# Reshaping a nanobody against a recombinase

The target was a recombinase: MTLHNSTGKATKAQQARFERIKEIGCICCLKTLYVYEPPEIHHITDCGRRRGHDYTIGLCPWHHRGVSILPVQMAELAMGPSLARGAKPFRAHWGTDDELLAEQNRLIGVAA

The starting nanobody, numbered straight along its chain: QVQLVETGGGLVQAGGSLRLSCAASGNIGLILVMGWFRQAPGKQRELVAAINLFGDTVYADSVKGRFTISRDNTKGSVYLQMNSLKPEDTAVYYCAAYIAYPGGPSIYYWGRGTQVTVSS

In silico complex, binder last:
Amino acid sequence: MTLHNSTGKATKAQQARFERIKEIGCICCLKTLYVYEPPEIHHITDCGRRRGHDYTIGLCPWHHRGVSILPVQMAELAMGPSLARGAKPFRAHWGTDDELLAEQNRLIGVAA
Amino acid sequence: QVQLVETGGGLVQAGGSLRLSCAASGNIGLILVMGWFRQAPGKQRELVAAINLFGDTVYADSVKGRFTISRDNTKGSVYLQMNSLKPEDTAVYYCAAYIAYPGGPSIYYWGRGTQVTVSS
Repeated sequence: MTLHNSTGKATKAQQARFERIKEIGCICCLKTLYVYEPPEIHHITDCGRRRGHDYTIGLCPWHHRGVSILPVQMAELAMGPSLARGAKPFRAHWGTDDELLAEQNRLIGVAA
Repeated sequence: QVQLVETGGGLVQAGGSLRLSCAASGNIGLILVMGWFRQAPGKQRELVAAINLFGDTVYADSVKGRFTISRDNTKGSVYLQMNSLKPEDTAVYYCAAYIAYPGGPSIYYWGRGTQVTVSS
């Protein structure tokens, strides 16, 4: 257990989780049109703290950080709301953290 | 590879109309969004209008009420009806598309552009 690191080093099983998440793609892009976009690992937080490496979902750079090669208006039109542009609209459109985590776990074959 | 080809540009007097067309050809995947950009001399390229596969649209404030974007999903084509043209609309107009492919990342394509010139 690492002091001053809210999440610590990932176990071998958790590293395998991250590889499965990367294979599945961005969960938001997949939910919309079954589109594959390479994801980044997003750690779900509780009261501002990361819950751990088992509480992770895959989000593409747009959905995660609001970063796209498209202008913002065009990106939002193509891909829907980004978490970086507001957590409330993001969750209203895509689902709560727990709903998204449950769907991620289902897609990678982990019990909810 | 996808090619976007713009047509319909030209010279028109202020108050006139033009209709731009953009056709996609090649290895076309799922077109998530298509749009029009323009660039006037000495200015930055700006988004004019865009339309997604569901028909939702966005417009630049400067063209709202005068320009209409539309899409023919069966042909992979996008159109820009430009009415009540002003000299300030003079620019090169570029078609762009963001296209998804199975198993791979989406790709952003640009056309070569078509000149629109509005004389006073």

Nothing here was tested at the bench; all structures and effects on binding are a model's predictions.

## CDR3 and the target's Ile69 and Leu70

The first variant made one swap in the nanobody, Tyr98His, at a CDR3 residue that rested on the target's Leu70 and Met79. It scored far below the starting design, which remained the template. The model could not place it reliably on the target. Histidine is smaller and more polar than tyrosine, and probably a poor partner for two greasy side chains.

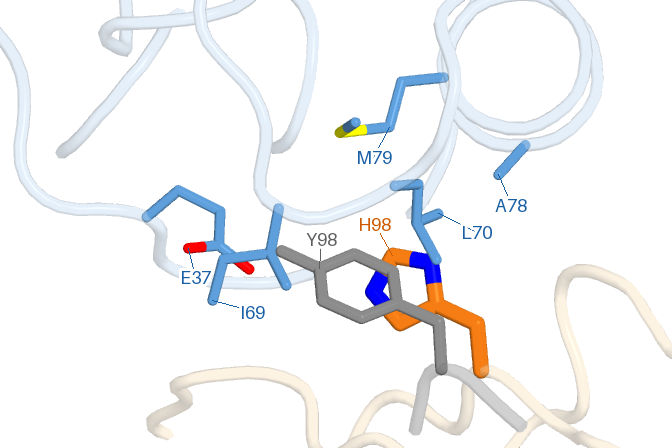
Tyr98His near the target's Leu70 and Met79, with the old side chain in gray, the new one in orange and target residues in blue. Each close-up shows one of several predicted models, with close polar atoms joined by dashes; the description keeps to bonds found in a majority of the models.

Next came Leu30Val, Ala50Trp, Ser106Tyr and Tyr108Trp. Leu30 had lain against the target's Leu33, Ala50 had grazed Met74 and Leu77, Ser106 had hydrogen-bonded to Glu37, and Tyr108 had covered Ile69 and Leu70. The variant was predicted to bind far worse and was dropped. No dependable complex emerged. Three enlarged side chains may have crowded the interface, but no single swap could be blamed.

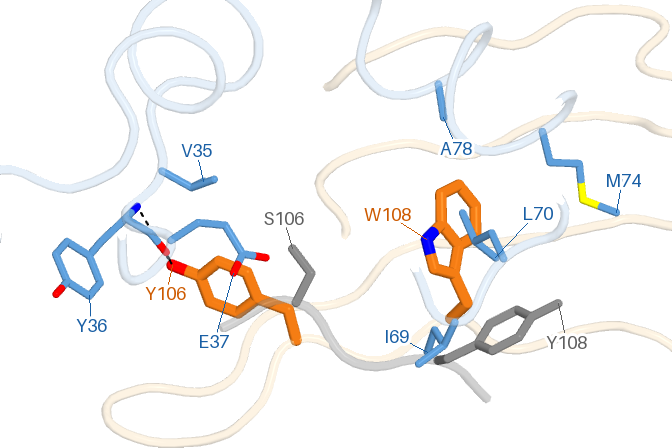
Tyr108Trp and Ser106Tyr, with the target's Glu37, Ile69 and Leu70.

Gly103Pro and Tyr108Leu changed a glycine that skimmed the target's Tyr36 and the tyrosine over Ile69 and Leu70. The modelled interface improved, and this became the template. Pro103 still only skimmed Tyr36, and Leu108 kept both of the tyrosine's partners. Elsewhere, the binder's Leu47 gained contact with the target's Met74, and its Val58 with Gln73. A compact leucine may have let the nanobody sit closer, or proline may have steadied the loop.

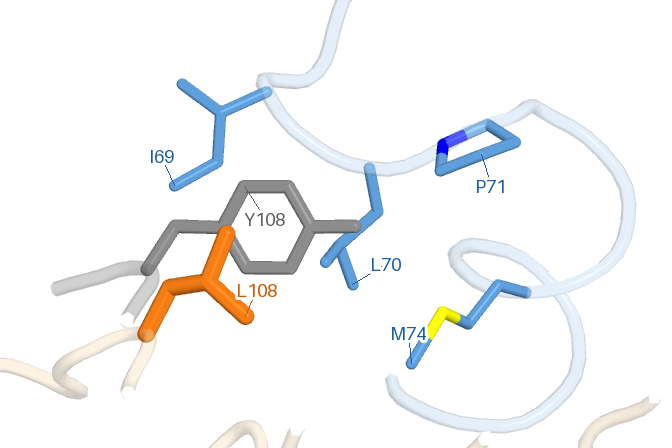
Tyr108Leu beside the target's Ile69, Leu70, Pro71 and Met74.

## The target's Gln73 to Met79 and the CDR3 loop

The following variant combined Leu32Ile, Phe54Arg, Val58Ile and Ile107Glu. Leu32 had brushed the target's Leu33 and Ala78, Val58 had met Gln73 and Leu77, and Phe54 and Ile107 had no lasting partners. It scored above the template and replaced it, all four swaps included. Ile32 sat firmly on Leu33 and Ala78, Ile58 added Met74 to its partners, and the binder's Pro105 settled against the target's Pro38. The new charged residues stayed clear, so fuller hydrophobic packing was the likeliest explanation.

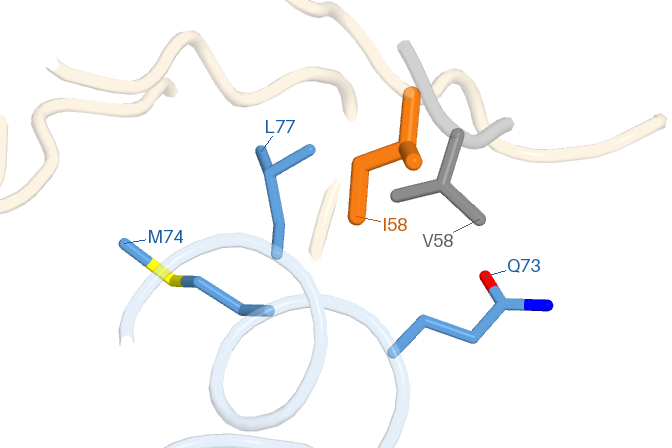
Val58Ile with the target's Gln73, Met74 and Leu77.

Tyr101Arg altered a CDR3 residue with no steady hold on the target. This swap was expected to help, and it joined the template. Arg101 found no regular partner either, so the contacts did not explain the gain.

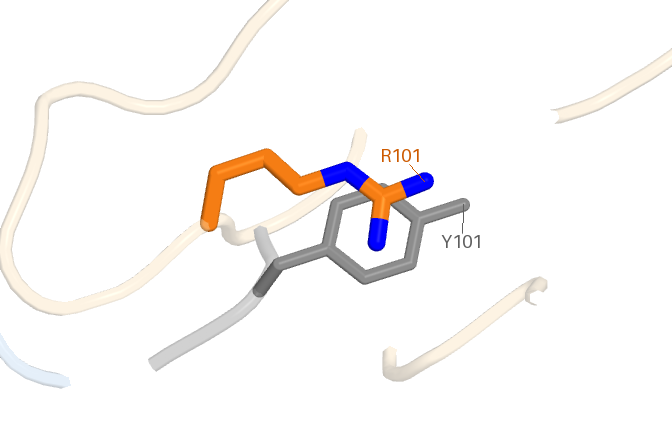
Tyr101Arg, with the old binder laid onto the new pose and no target residue near enough to draw.

Tyr98Leu was paired with Pro103Gly. The tyrosine had leaned on the target's Leu70 and Met79, while the proline had grazed Tyr36 and Pro38. Predicted binding was essentially unchanged, and the template was kept. Leu98 only brushed Ile69 and Leu70, and Gly103 kept the proline's light contacts. Unless the swaps offset each other, leucine was a tolerable substitute and the proline mattered little.

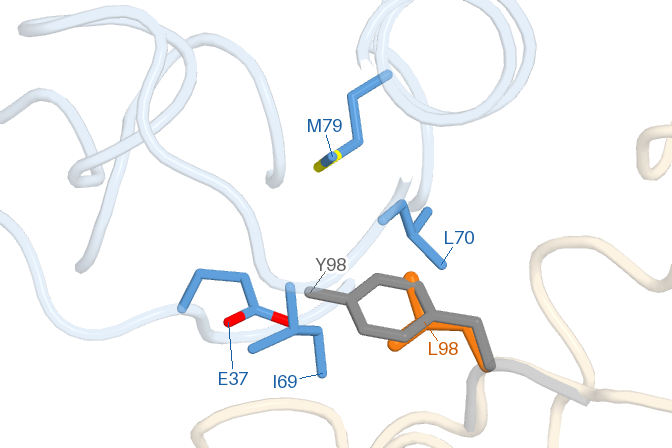
Tyr98Leu among the target's Glu37, Ile69, Leu70 and Met79.

Tyr98Trp put a larger ring in place of the tyrosine spanning the target's Leu70 and Met79. The modelled interface deteriorated, so tyrosine stayed. Trp98 lay against Ile69 and Leu70 but no longer against Met79, suggesting that its shape fitted this spot less well.

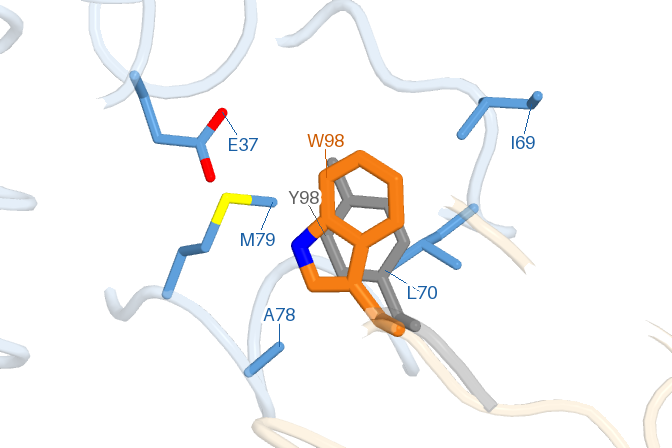
Tyr98Trp with the target's Ile69, Leu70 and Met79.

Val33Ala, Asp56Gly, Ile58Val and Gly104Arg came as a set. The binder's Val33 had pressed against the target's Met74 and Ala78, Asp56 had grazed Leu77, Ile58 had spanned Gln73, Met74 and Leu77, and Gly104 had skimmed Tyr36, Glu37 and Pro38. The set scored below the template and was discarded. Ala33 hardly reached its partners, Val58 lost Met74, Gly56 stayed marginal, and Arg104 brushed only Tyr36. Thinner packing around Met74 plausibly contributed.

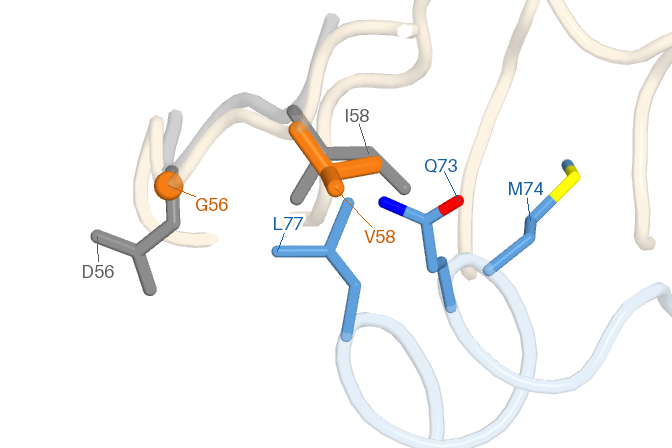
Ile58Val and Asp56Gly by the target's Gln73, Met74 and Leu77.

Another variant joined Ile58Val to Tyr98Trp, changing the residue over the target's Gln73, Met74 and Leu77 and the one over Leu70 and Met79. It was predicted to bind worse than the template. Val58 let go of Met74, and Trp98 again traded Met79 for Ile69. Since tryptophan had already hurt by itself, the valine's share was unclear.

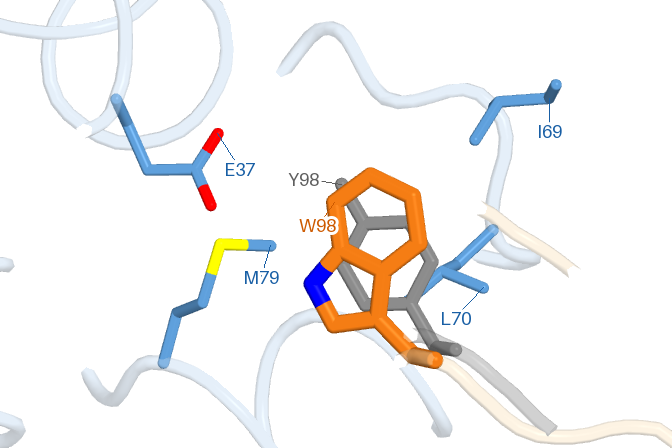
Tyr98Trp alongside the target's Glu37, Ile69, Leu70 and Met79.

Gly35Arg, Ile51Lys, Pro102Thr and Gly104Leu followed. The binder's Gly35 had just reached the target's Met74, Ile51 had grazed Leu77, Pro102 had rested on Tyr36, and Gly104 had skimmed Tyr36 through Pro38. This variant fell far below the template, and the model found no trustworthy way to dock it. Long, charged side chains near a hydrophobic patch were a plausible cause, though the CDR3 swaps could also have contributed.

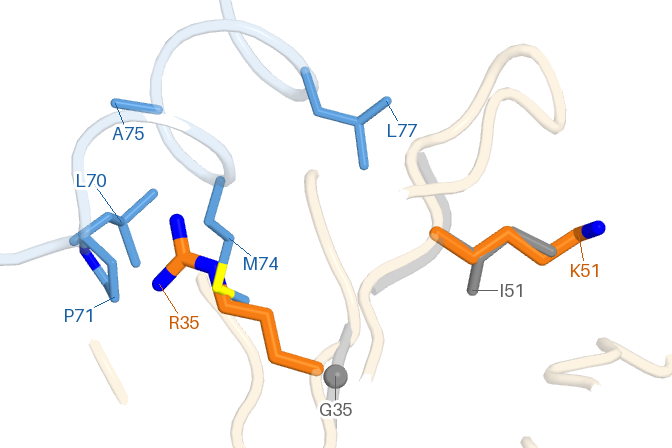
Gly35Arg and Ile51Lys, with the variant laid onto the earlier pose near the target's Leu70, Pro71, Met74 and Leu77.

Ile58Val was then made alone, trimming the side chain that covered the target's Gln73, Met74 and Leu77. The swap was expected to hurt, and isoleucine stayed. Val58 kept Gln73 and Leu77 but fell short of Met74. With the change isolated, isoleucine's extra carbon appeared to matter, probably by filling the gap to the methionine.

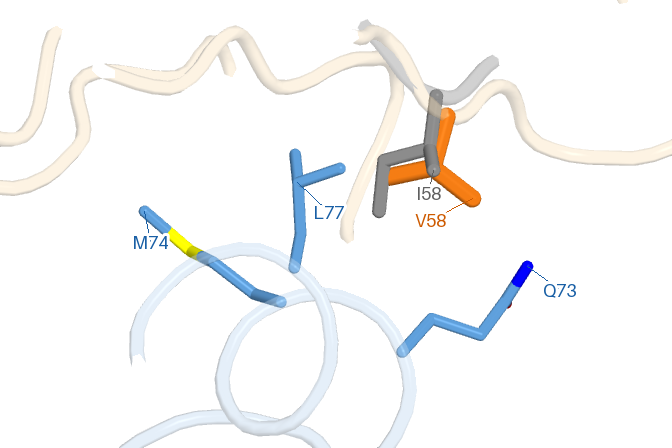
Ile58Val facing the target's Gln73, Met74 and Leu77.

## The target's Leu33 to Pro38 and its Leu77

Ala50Leu, Asn52Ile, Asp56Ile and Ser106Arg arrived together. Ala50 had sat against the target's Met74, and Asp56 had brushed Leu77. Asn52 had touched Leu77 and hydrogen-bonded to its backbone, while Ser106 had bonded to Glu37 through both backbone and side chain. Predicted binding was far worse than the template's, and the complex could not be modelled with confidence. Isoleucine cannot make asparagine's side-chain hydrogen bond, and arginine, despite a charge that suits Glu37, may have been too long for serine's place. Neither idea was tested separately.

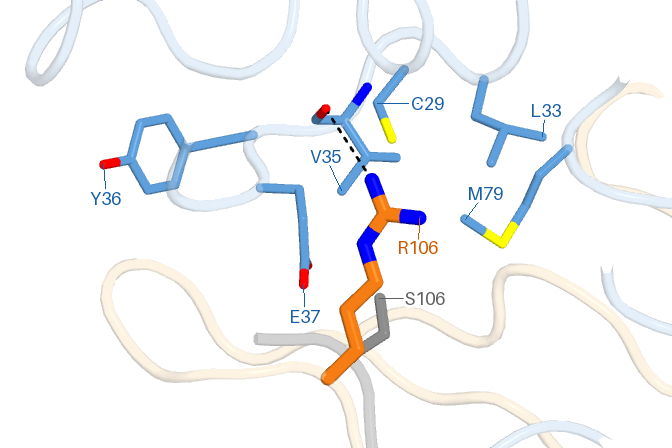
Ser106Arg near the target's Val35, Tyr36 and Glu37.

Asp56Gly and Gly104Arg returned as a pair, at residues that had lightly touched the target's Leu77 and its Tyr36 through Pro38, respectively. The pair scored below the template. Gly56 still grazed Leu77, but Arg104 kept only Tyr36. Glycine allows backbone turns that other residues resist, so replacing Gly104 may have strained the loop, although losing Asp56 could also have mattered.

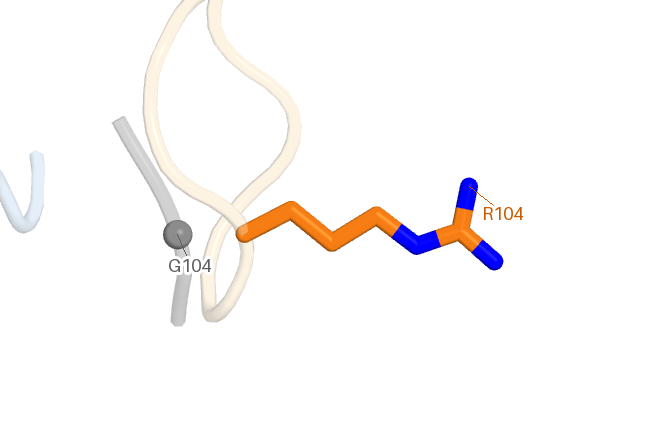
Gly104Arg, with the old binder laid onto the new pose and no target residue within drawing range.

Leu30Asn made a CDR1 residue polar, one that by then only brushed the target's Leu33 and Val35. The variant scored level with the template and was not adopted. Asn30 had no consistent contact, which suggested that the leucine's light touch had been worth little.

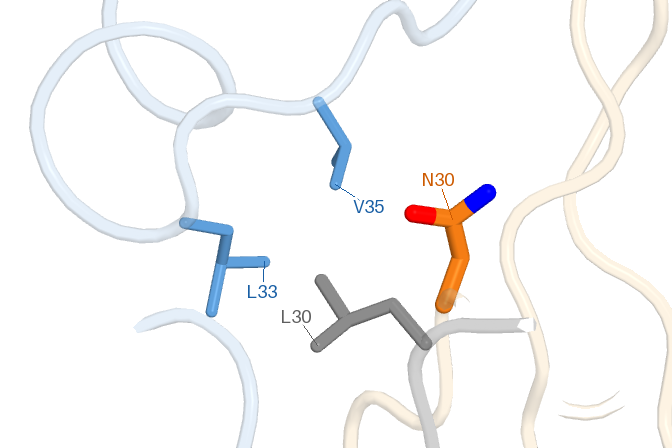
Leu30Asn next to the target's Leu33 and Val35.

With Ile51Val and Gly104Trp, the residues replaced had glancing contacts, the first with the target's Leu77 and the second with Tyr36, Glu37 and Pro38. The modelled interface deteriorated relative to the template. Val51 still grazed Leu77, Trp104 brushed Tyr36 alone, and the binder's Pro102 gained the target's Val35. The loop seemed to have shifted, again pointing to Gly104 without isolating it.

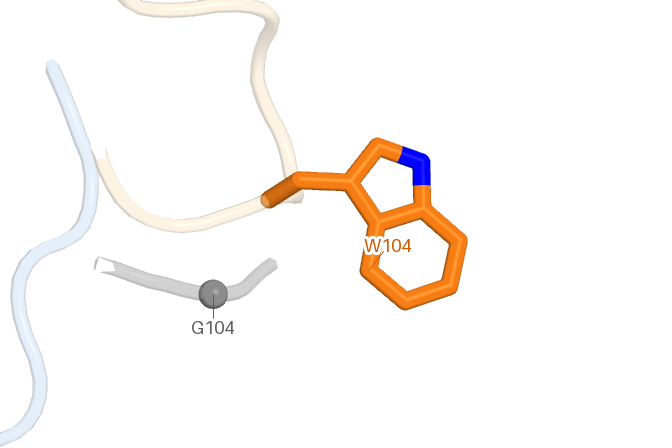
Gly104Trp, with the old binder laid onto the new pose and no target residue close enough to show.

Val33Ala, Asn52Leu, Thr57Ile and Ile58Tyr made up the next variant. Val33 had contacted the target's Met74 and Ala78, Asn52 had bonded to Leu77's backbone, Thr57 had grazed Leu77, and Ile58 had covered Gln73, Met74 and Leu77. It scored far below the template. Leu52 lay on Leu77 and Ala78 without the hydrogen bond, Ala33 just reached Met74, Tyr58 just reached Gln73, and Ile57 lost touch. The binder's Arg54 gained a hydrogen bond to the backbone of the target's Thr32, but Tyr98 lost Met79. One new bond apparently could not offset so much loosening.

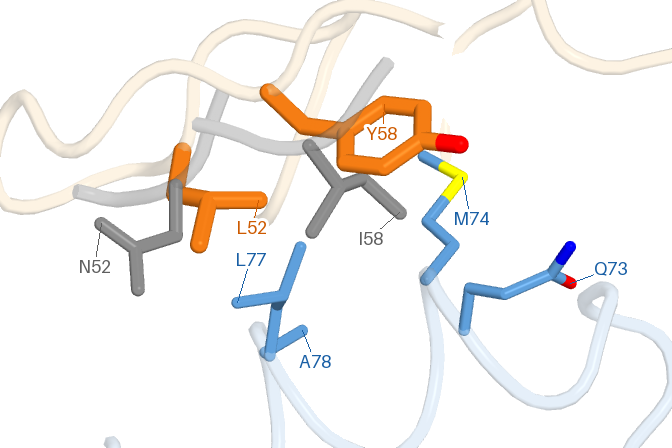
Asn52Leu and Ile58Tyr with the target's Gln73, Met74, Leu77 and Ala78.

Leu30Met and Gly104Ala changed the leucine grazing the target's Leu33 and Val35 and the glycine skimming Tyr36 through Pro38. Together they were expected to hurt, so the template stood. Met30 settled on Leu33 and the binder's Pro102 gained Val35, but Ala104 brushed only Tyr36 and Tyr98 lost Met79. Even a methyl group at position 104 may have displaced CDR3, though the methionine could not be ruled out.

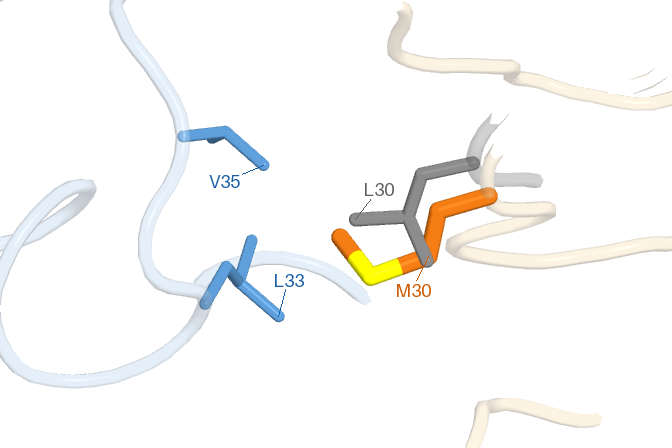
Leu30Met beside the target's Leu33 and Val35.

Tyr98Ile exchanged the ring over the target's Leu70 and Met79 for a branched aliphatic chain. It was predicted to bind far worse than the template, and no reliable placement was found. Since leucine had seemed tolerable, hydrophobicity alone was apparently insufficient; isoleucine's branch next to the backbone may have fitted poorly.

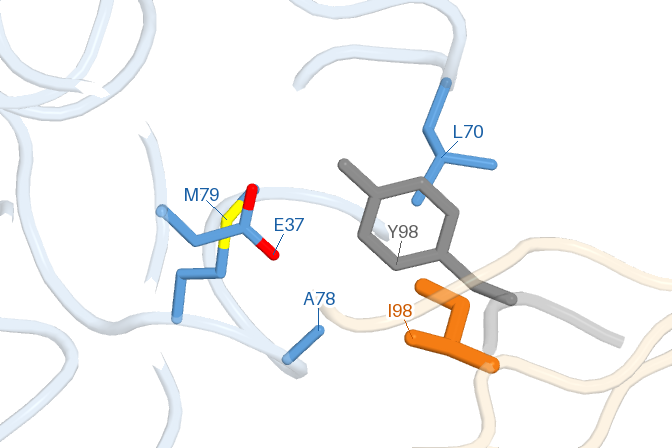
Tyr98Ile with the target's Glu37, Leu70, Ala78 and Met79.

## The whole interface

The best design was the template established by Tyr101Arg, which also carried Leu32Ile, Phe54Arg, Val58Ile, Gly103Pro, Ile107Glu and Tyr108Leu. It scored far above the start, and its interface was predicted with confidence.

Its sequence: QVQLVETGGGLVQAGGSLRLSCAASGNIGLIIVMGWFRQAPGKQRELVAAINLRGDTIYADSVKGRFTISRDNTKGSVYLQMNSLKPEDTAVYYCAAYIARPPGPSELYWGRGTQVTVSS

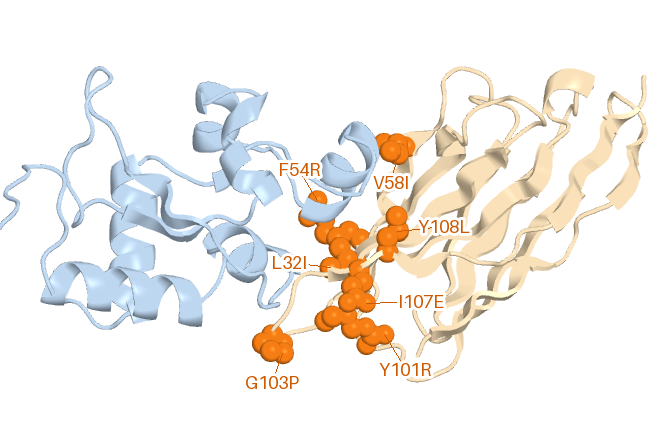
The final complex, with the target in pale blue, the binder in pale orange and side chains that differ from the start as orange spheres.

The predictions favored closely fitted hydrophobic side chains around the target's Met74, Leu77 and Ala78. The binder supplied these through Ile32, Val33, Ala50 and Ile58, with framework residues Phe37 and Leu47. The evidence was clearest at position 58, where isoleucine reached Met74 and outscored valine.

In CDR3, they favored tyrosine at 98, spanning the target's Leu70 and Met79, with leucine a possible substitute. The binder's Leu108 covered Ile69 and Leu70, while Ala100, Pro102 and Pro105 lined the target's Val35, Tyr36 and Pro38. Small polar residues supplied the hydrogen bonds, Asn52 to the target's Leu77 backbone and Ser106 to Glu37. Charged residues were accommodated at 54, 101 and 107, away from steady contact.

The predictions argued against histidine, isoleucine or tryptophan at 98. More tentatively, because these swaps never came alone, they disfavored shrinking Val33, enlarging Ala50, putting charges at binder positions 35 and 51, and replacing Asn52, Ser106 or Gly104.